# Designing a nanobody against a DUF861 protein

The target was a DUF861 domain-containing protein from Pseudomonadota.

Target sequence: MAIENLKGAAAIPSDALEDRGTVDIPLSDPPCTLRGLTKAIVGRDDVQTGVWECSPGRFRRNNPHGEFMHFLSGECTFTSDEGEVLNIQGGDTLFFSPNTEGVWDVHTTVRKVYVLV

Starting nanobody, numbered sequentially along the chain: QVQLQESGGGLVQAGGSLRLSCAKSGRRVILFKIGWFRQAPGKEREFVAAIRLDGSRTNYADSVKGRFTILRDKGMNTAYLQMNSLEPEDTAVYYCAAGRKETTDENAYDFWGQGTQVTVSS

The two are predicted to dock like this:
Amino acid sequence: MAIENLKGAAAIPSDALEDRGTVDIPLSDPPCTLRGLTKAIVGRDDVQTGVWECSPGRFRRNNPHGEFMHFLSGECTFTSDEGEVLNIQGGDTLFFSPNTEGVWDVHTTVRKVYVLV
Amino acid sequence: QVQLQESGGGLVQAGGSLRLSCAKSGRRVILFKIGWFRQAPGKEREFVAAIRLDGSRTNYADSVKGRFTILRDKGMNTAYLQMNSLEPEDTAVYYCAAGRKETTDENAYDFWGQGTQVTVSS
Repeated sequence: MAIENLKGAAAIPSDALEDRGTVDIPLSDPPCTLRGLTKAIVGRDDVQTGVWECSPGRFRRNNPHGEFMHFLSGECTFTSDEGEVLNIQGGDTLFFSPNTEGVWDVHTTVRKVYVLV
Repeated sequence: QVQLQESGGGLVQAGGSLRLSCAKSGRRVILFKIGWFRQAPGKEREFVAAIRLDGSRTNYADSVKGRFTILRDKGMNTAYLQMNSLEPEDTAVYYCAAGRKETTDENAYDFWGQGTQVTVSS
């Protein structure tokens, strides 16, 4: 049995996170940039966890997997294609079911820990 | 085990069209992208097209831009490659591939299909 430890996720310097380019469908210029850290779990290809960081701006995204998110810092708004509006800040926890689609509007750099399920 | 299975290959006249399908079966796995590659006899395998699952951004090899379209079916875990205006130079075995990581590395594919033959006659 292995324990995966994501120690001090809020304290990891941004430049220690992997550069993951820009969002796929930007709605603002310059496009939001992404950084992250992925924790693989040996023997569990059906689960993934890690840290995700996104710079300010707007973009469209499909979340293809179920996703638990805990936001560590920053502020953003998510508007689903079905009209649900969420105002999100550090301390908030969300669960998205698979294939939740909508628009993210990131007001200040956000960082989250997540589990894809 | 994760398995990818291509279908839809065959013989077609130059200028014609084919649609390839890639079906995923076996254990559920977290995927971030699906790609198509091809290998002609005596040549190295080459990239054809890819789609990212979290935003539907697509990439195409220059040789197929404007002729091929990669698509996915969100509800069925199926990817498609629509191939139009086919040329004899498109003759190859076409492979579906899938990647587990959200990364900018274009070579980060973890699962591969067995391939399906596409033959374009002049």

All structures and changes in binding described here were computed rather than measured.

## The CDR1 loop and the other binding loops

Trial 1 changed the binder's arginine 28 to lysine, and the predicted call was no difference. In CDR1, Arg28 had hydrogen-bonded to the backbone of target Asp46 and Val117. Lysine kept the Val117 bond and rested against Asp46, so either long, basic side chain seemed to serve. The starting design remained the parent, the best so far.

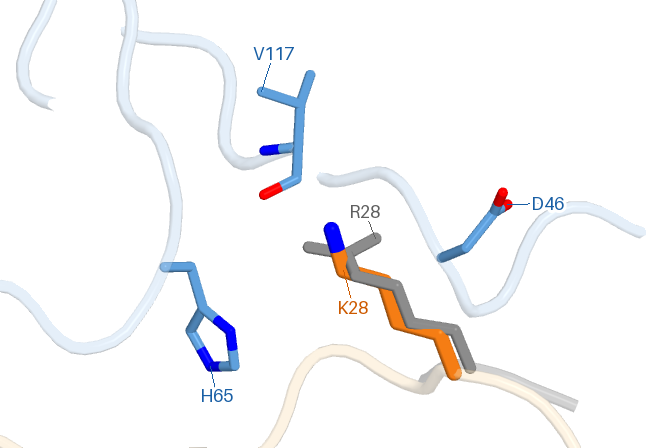
Arginine 28 to lysine beside target Asp46 and Val117, with the old side chain gray, the new one orange and target residues blue. These views use one predicted model apiece and draw its polar contacts as dashes; the discussion ignores those that don't recur across predictions.

Trial 2 combined isoleucine 30 to phenylalanine, arginine 57 to methionine and glutamate 102 to aspartate, which greatly weakened predicted binding. Binder Ile30 had nestled among target Asp46, Val47, Gln48, His65 and Leu116. Binder Arg57 (CDR2) and Glu102 (CDR3) had formed salt bridges with target Asp24 and Arg20, respectively. The variant could not be placed reliably, so crowding, lost charge and shortened reach all remained possible causes.

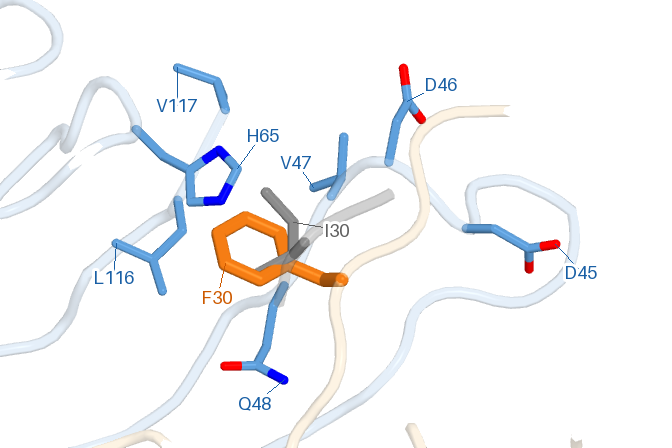
Isoleucine 30 to phenylalanine among target Asp45, Val47, His65 and Leu116.

In trial 3, modeling suggested that phenylalanine 111 to glutamine did not change binding. This CDR3 residue had only grazed target Asp45, and glutamine found no lasting partner. New contacts elsewhere brought no net gain, and the parent stayed.

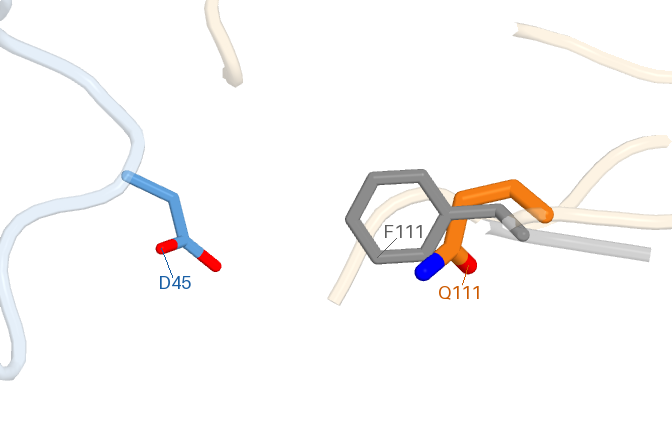
Phenylalanine 111 to glutamine near target Asp45.

## CDR2 and the surface around target Asp24

Swapped into the parent in trial 4, arginine 52 to lysine did not alter predicted binding. Both CDR2 side chains lay against target Asp24 and formed a salt bridge with it, suggesting that either positive group would do. The edit was not kept.

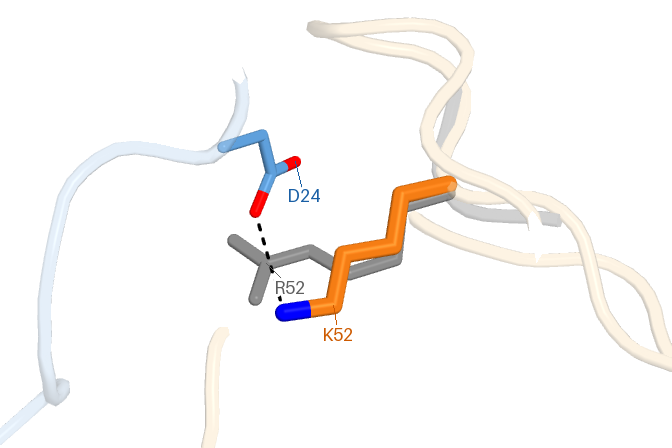
Arginine 52 to lysine beside target Asp24.

Trial 5 made three edits, arginine 28 to tyrosine, arginine 52 to lysine and threonine 103 to glutamine, and the computed verdict was no difference. Binder Tyr28 lost the arginine's contacts, while Lys52 still paired with target Asp24 but approached the like-charged Arg61. In CDR3, Thr103 had just brushed target Glu18, whereas glutamine met Gly21 and hydrogen-bonded to the Thr22 backbone. The nanobody sat in a different pose, so this said little about each edit in the parent's arrangement. None was retained.

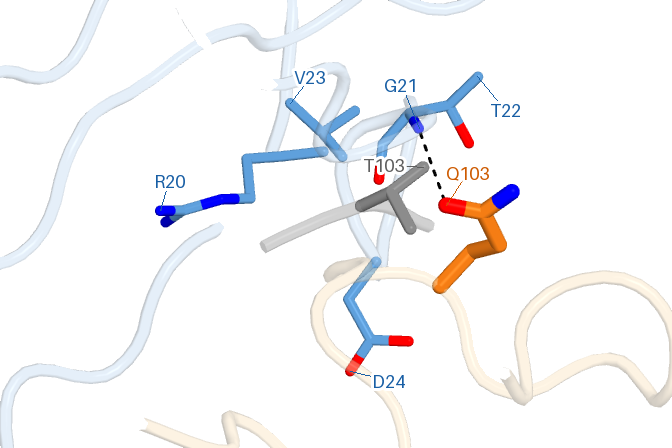
Threonine 103 to glutamine near target Gly21 and Thr22, with the old binder laid onto the new pose.

In trial 6, arginine 57 to tyrosine weakened predicted binding. Besides pairing with target Asp24, the arginine had hydrogen-bonded to the backbone of target Val23. The variant had no dependable modeled position, but a stiff, neutral ring plausibly suited this acidic spot less than a flexible, basic chain.

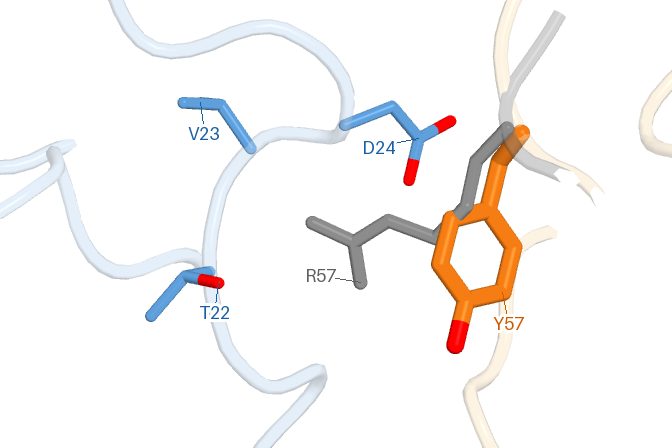
Arginine 57 to tyrosine near target Val23 and Asp24.

For trial 7, the calculation indicated that phenylalanine 32 to asparagine with arginine 57 to tyrosine loosened binding. Binder Phe32, in CDR1, had leaned on target Gln48 and Leu116, and asparagine offered less nonpolar surface. Placement was again uncertain, and since Tyr57 alone had been unfavorable, the effect of Asn32 stayed unknown.

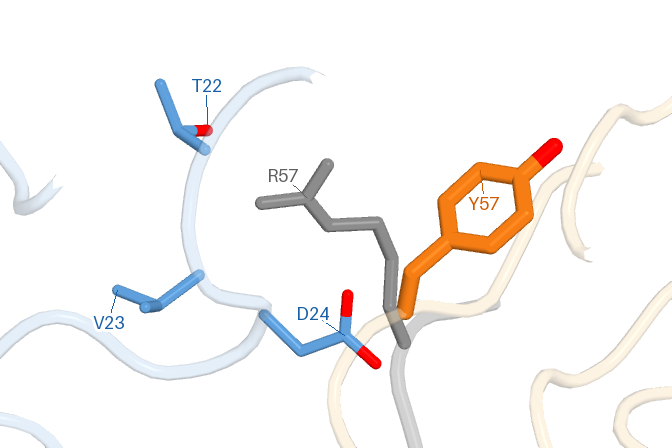
Arginine 57 to tyrosine near target Val23 and Asp24, with the variant laid onto the earlier design's pose.

Introduced together in trial 8, leucine 31 to isoleucine and arginine 57 to lysine boosted predicted binding. Binder residue 31 hydrogen-bonded to target His65 through its backbone both before and after. Lys57 stayed against target Asp24 but gave up the salt bridge and the Val23 bond, while framework Asn77 gained a bond to the backbone of target Pro64. These contacts did not clearly explain the gain, and neither edit could take sole credit. The pair entered the parent.

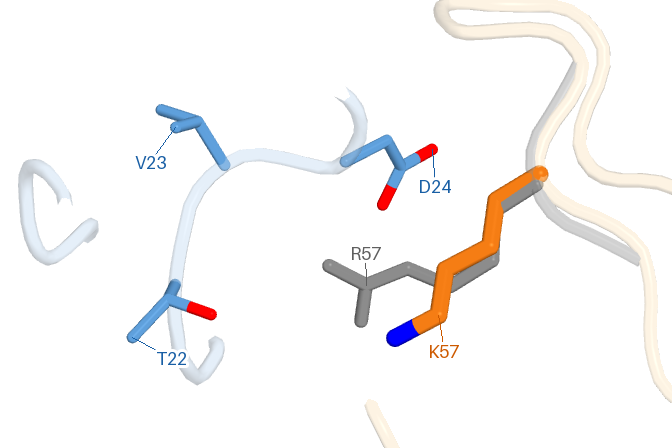
Arginine 57 to lysine near target Val23 and Asp24.

Trial 9 changed aspartate 54 to threonine, and the predicted call was better. This CDR2 aspartate had formed a salt bridge with target Arg61 but sat close to the negative target Asp24. Threonine hydrogen-bonded to Asp24 instead, while keeping contact with Arg61 and a backbone bond to target Asn62. The backbone of binder Gly55 also gained a bond to Asp24, and other contacts shifted in CDR1 and CDR3. Replacing repulsion with a hydrogen bond probably outweighed the lost salt bridge, a reminder to consider every neighbor of a charge. Thr54 was carried forward.

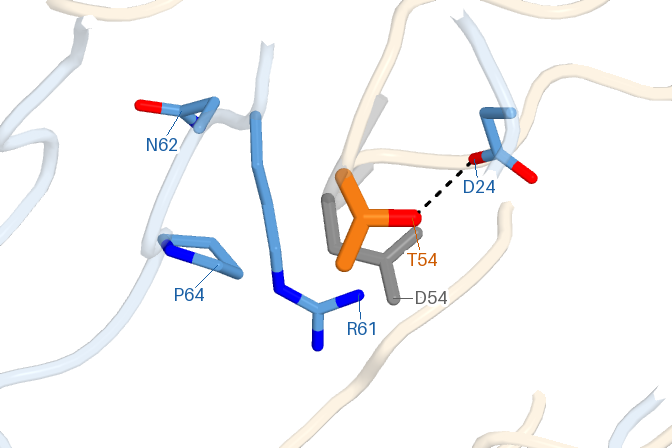
Aspartate 54 to threonine among target Asp24, Arg61 and Asn62.

## The Ile30 pocket and the CDR2 backbone

In trial 10, isoleucine 30 to valine left predicted binding as it was. Valine touched the same target residues and kept the backbone hydrogen bond with target Asp45. The pocket apparently accepted a branched side chain one carbon smaller. The parent kept Ile30.

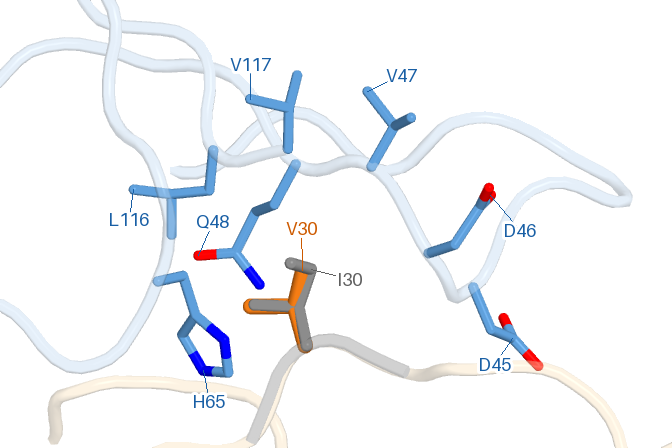
Isoleucine 30 to valine among target Asp45, Val47, His65 and Leu116.

The modeled complex in trial 11 suggested that glycine 55 to glutamine loosened binding sharply. Glutamine touched target Ile25, but the glycine's backbone bond to target Asp24 disappeared, as did CDR3 contacts with target Arg20. Glycine needs little room and permits unusual backbone angles, so a side chain here may have disturbed the loop and how the whole nanobody sat.

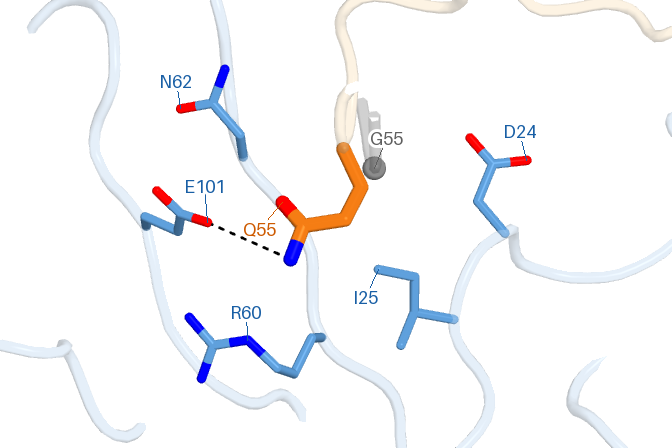
Glycine 55 to glutamine near target Asp24 and Ile25.

Placed in the parent for trial 12, arginine 28 to lysine and isoleucine 30 to valine did not alter computed binding. Binder Lys28 again kept only the Val117 hydrogen bond to the target backbone, and Val30 preserved the pocket contacts. Edits tolerated separately were also tolerated together, though neither was adopted.

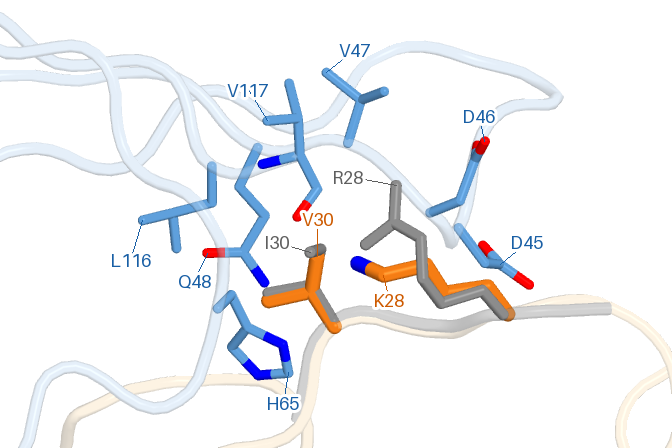
Isoleucine 30 to valine and arginine 28 to lysine near target Asp46, His65 and Val117.

## CDR3 and its neighboring loops

Trial 13 combined leucine 53 to glutamine, arginine 100 to lysine and threonine 104 to serine, and the predicted verdict was worse. Binder Gln53 kept the leucine's contacts with target Asn62 and Pro64. Lys100 traded the arginine's bond to the backbone of target Asp45 for a salt bridge with that residue. Ser104 stayed against target Arg20 and added a bond to the Asp19 backbone. Elsewhere, binder Phe32 and Phe111 lost contacts and binder Arg27 approached the positive target Arg44. Those shifts may have offset the new bonds, but no single edit could be blamed.

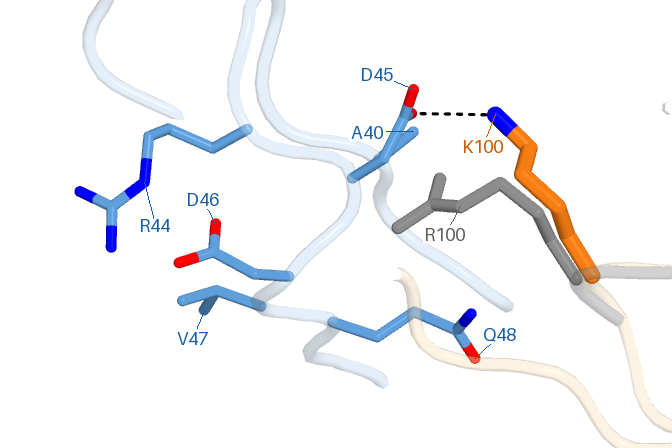
Arginine 100 to lysine near target Asp45 and Gln48.

In trial 14, phenylalanine 111 to histidine left predicted binding unchanged. The parent's ring lay against target Asp45, while histidine made no persistent contact. As with glutamine, this touch seemed dispensable, and the parent stayed.

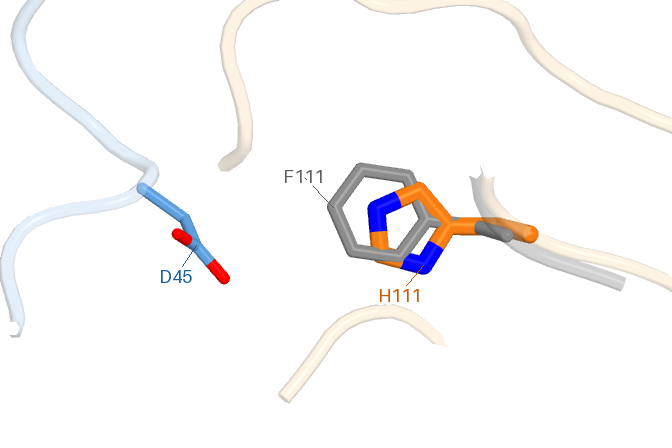
Phenylalanine 111 to histidine near target Asp45.

For trial 15, modeling suggested that valine 29 to isoleucine, serine 56 to aspartate and threonine 104 to serine together tightened binding. Binder residue 29 still touched target Asp45, residue 104 still touched target Arg20, and residue 56 had no stable partner in either form. The additions came elsewhere, as binder Ile30 reached target Val117 and binder Glu102 hydrogen-bonded to target Trp52. The loops may have settled more favorably, though the responsible edit was unclear. All three joined the parent.

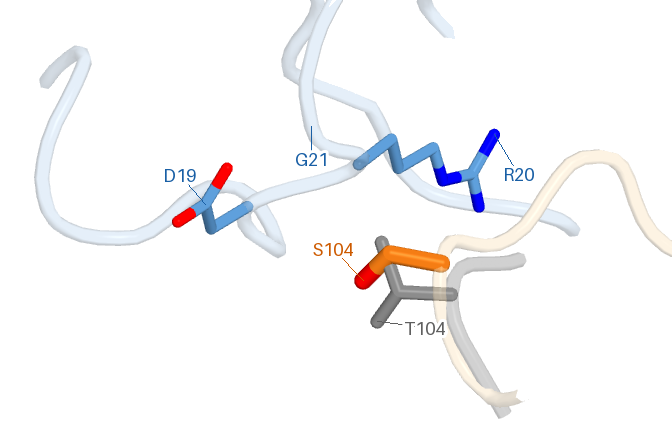
Threonine 104 to serine near target Asp19 and Arg20.

Swapped in for trial 16, threonine 54 to tyrosine and glutamate 102 to methionine impaired predicted binding. Binder Tyr54 spread across target Arg61, Asn63, Pro64 and His65 but lost the hydrogen bond to Asp24. Met102 merely rested on target Arg20, whereas glutamate had hydrogen-bonded to Arg20 and Trp52 and formed a salt bridge with Arg61. Binder Arg100 also lost bonds to the target backbone. Broader contact apparently did not repay the polar losses.

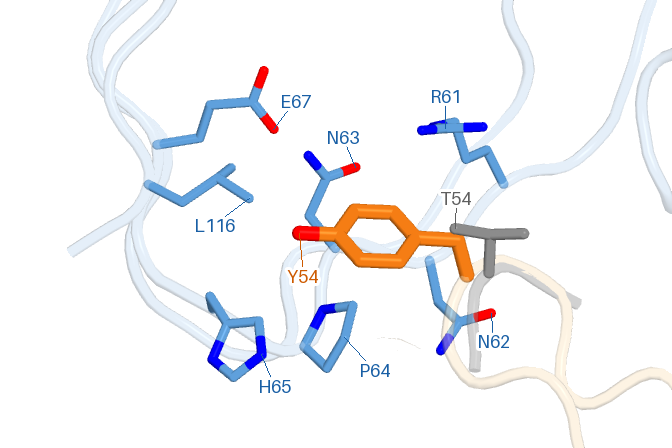
Threonine 54 to tyrosine near target Arg61, Pro64 and His65.

Trial 17 changed the binder's lysine 101 to arginine, and the computed call was no difference. Both CDR3 residues paired with target Glu18, touched Thr38 and sat near the like-charged Arg20. The balance of attraction and repulsion seemed unchanged, and lysine stayed.

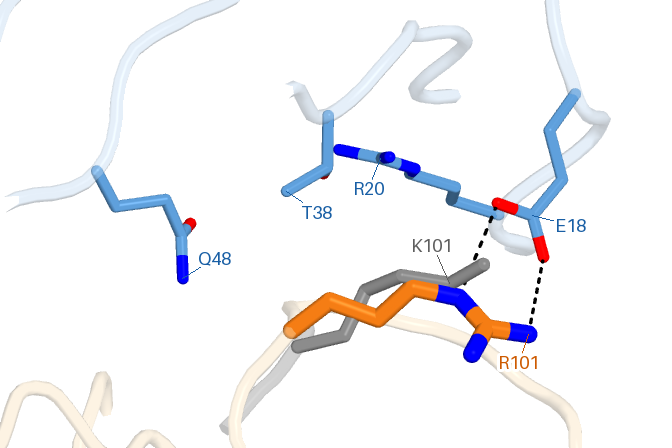
Lysine 101 to arginine among target Glu18, Arg20 and Thr38.

In trial 18, isoleucine 31 to leucine with phenylalanine 111 to tyrosine left predicted binding as it was. Binder Leu31 kept the backbone bond to target His65, and Tyr111 hydrogen-bonded to target Asp45, while some CDR1 and framework contacts faded. Neither edit was kept. The result hinted that Lys57 had mattered more than Ile31 in trial 8, although Tyr111 could have masked a loss.

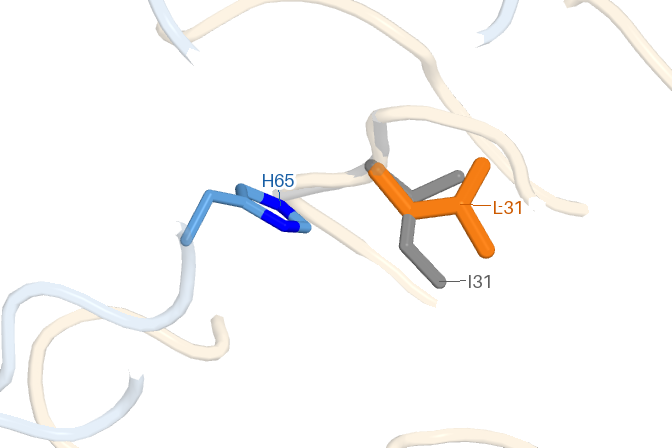
Isoleucine 31 to leucine beside target His65.

## The CDR2 tip

The model for trial 19 suggested that threonine 54 to aspartate, glycine 55 to serine and lysine 57 to arginine loosened binding greatly. Binder Ser55 touched target Asp24 and Ile25, with a side-chain bond to Asp24 replacing the glycine's backbone bond, and Arg57 regained its salt bridge. However, Asp54 again put a negative charge beside target Asp24, now without a salt bridge to Arg61, and CDR3 lost contacts with target Arg20 and Thr38. The loss fitted trials 9 and 11, though these edits' shares could not be separated.

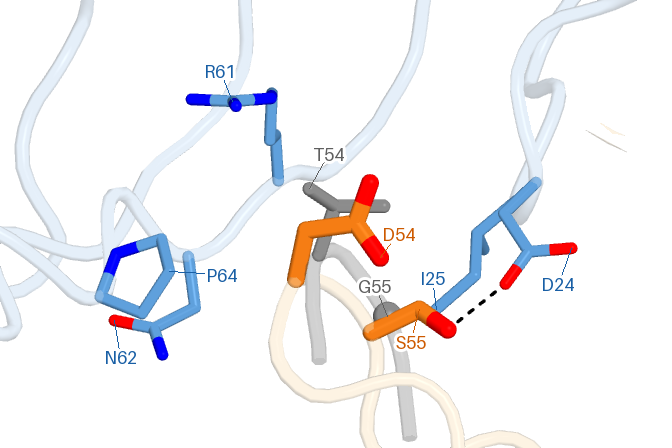
Threonine 54 to aspartate and glycine 55 to serine near target Asp24, Ile25 and Arg61.

## The whole interface

The best design came from trial 15 and carried Ile29, Ile31, Thr54, Asp56, Lys57 and Ser104. Its interface was modeled with confidence, and it was predicted to bind far better than the start.

Final sequence: QVQLQESGGGLVQAGGSLRLSCAKSGRRIIIFKIGWFRQAPGKEREFVAAIRLTGDKTNYADSVKGRFTILRDKGMNTAYLQMNSLEPEDTAVYYCAAGRKETSDENAYDFWGQGTQVTVSS

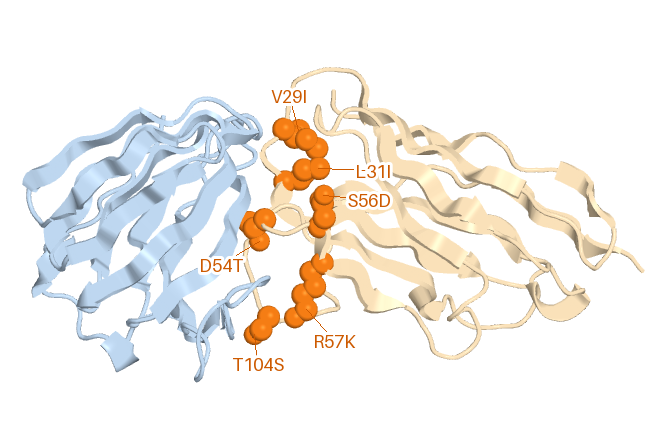
The final complex, with the target pale blue, the binder pale orange and side chains that differ from the start as orange spheres.

The predictions favored a CDR2 shaped around target Asp24, with a small, neutral hydrogen-bonding threonine at binder position 54, glycine at 55 and flexible, basic side chains at 52 and 57. In CDR1, they supported isoleucine or valine at 30, lodged among target Val47, His65 and Leu116, with arginine or lysine at 28 and backbone bonds from 30 and 31.

In CDR3, the favored design had Arg100 at the target's Asp45 loop, a positive residue at 101 facing target Glu18, and Glu102 beside target Arg20, Trp52 and Arg61. Binder Phe32 and Leu53 lay against target Pro64, and framework Lys74 paired with target Glu101. Of these positions, only 101 was edited alone. Position 111 tolerated varied side chains.

The predictions argued against aspartate at 54, a side chain at 55 and tyrosine at 57. More tentatively, because they appeared only in combinations, they also disfavored aromatic rings at 30 or 54 and replacing Glu102.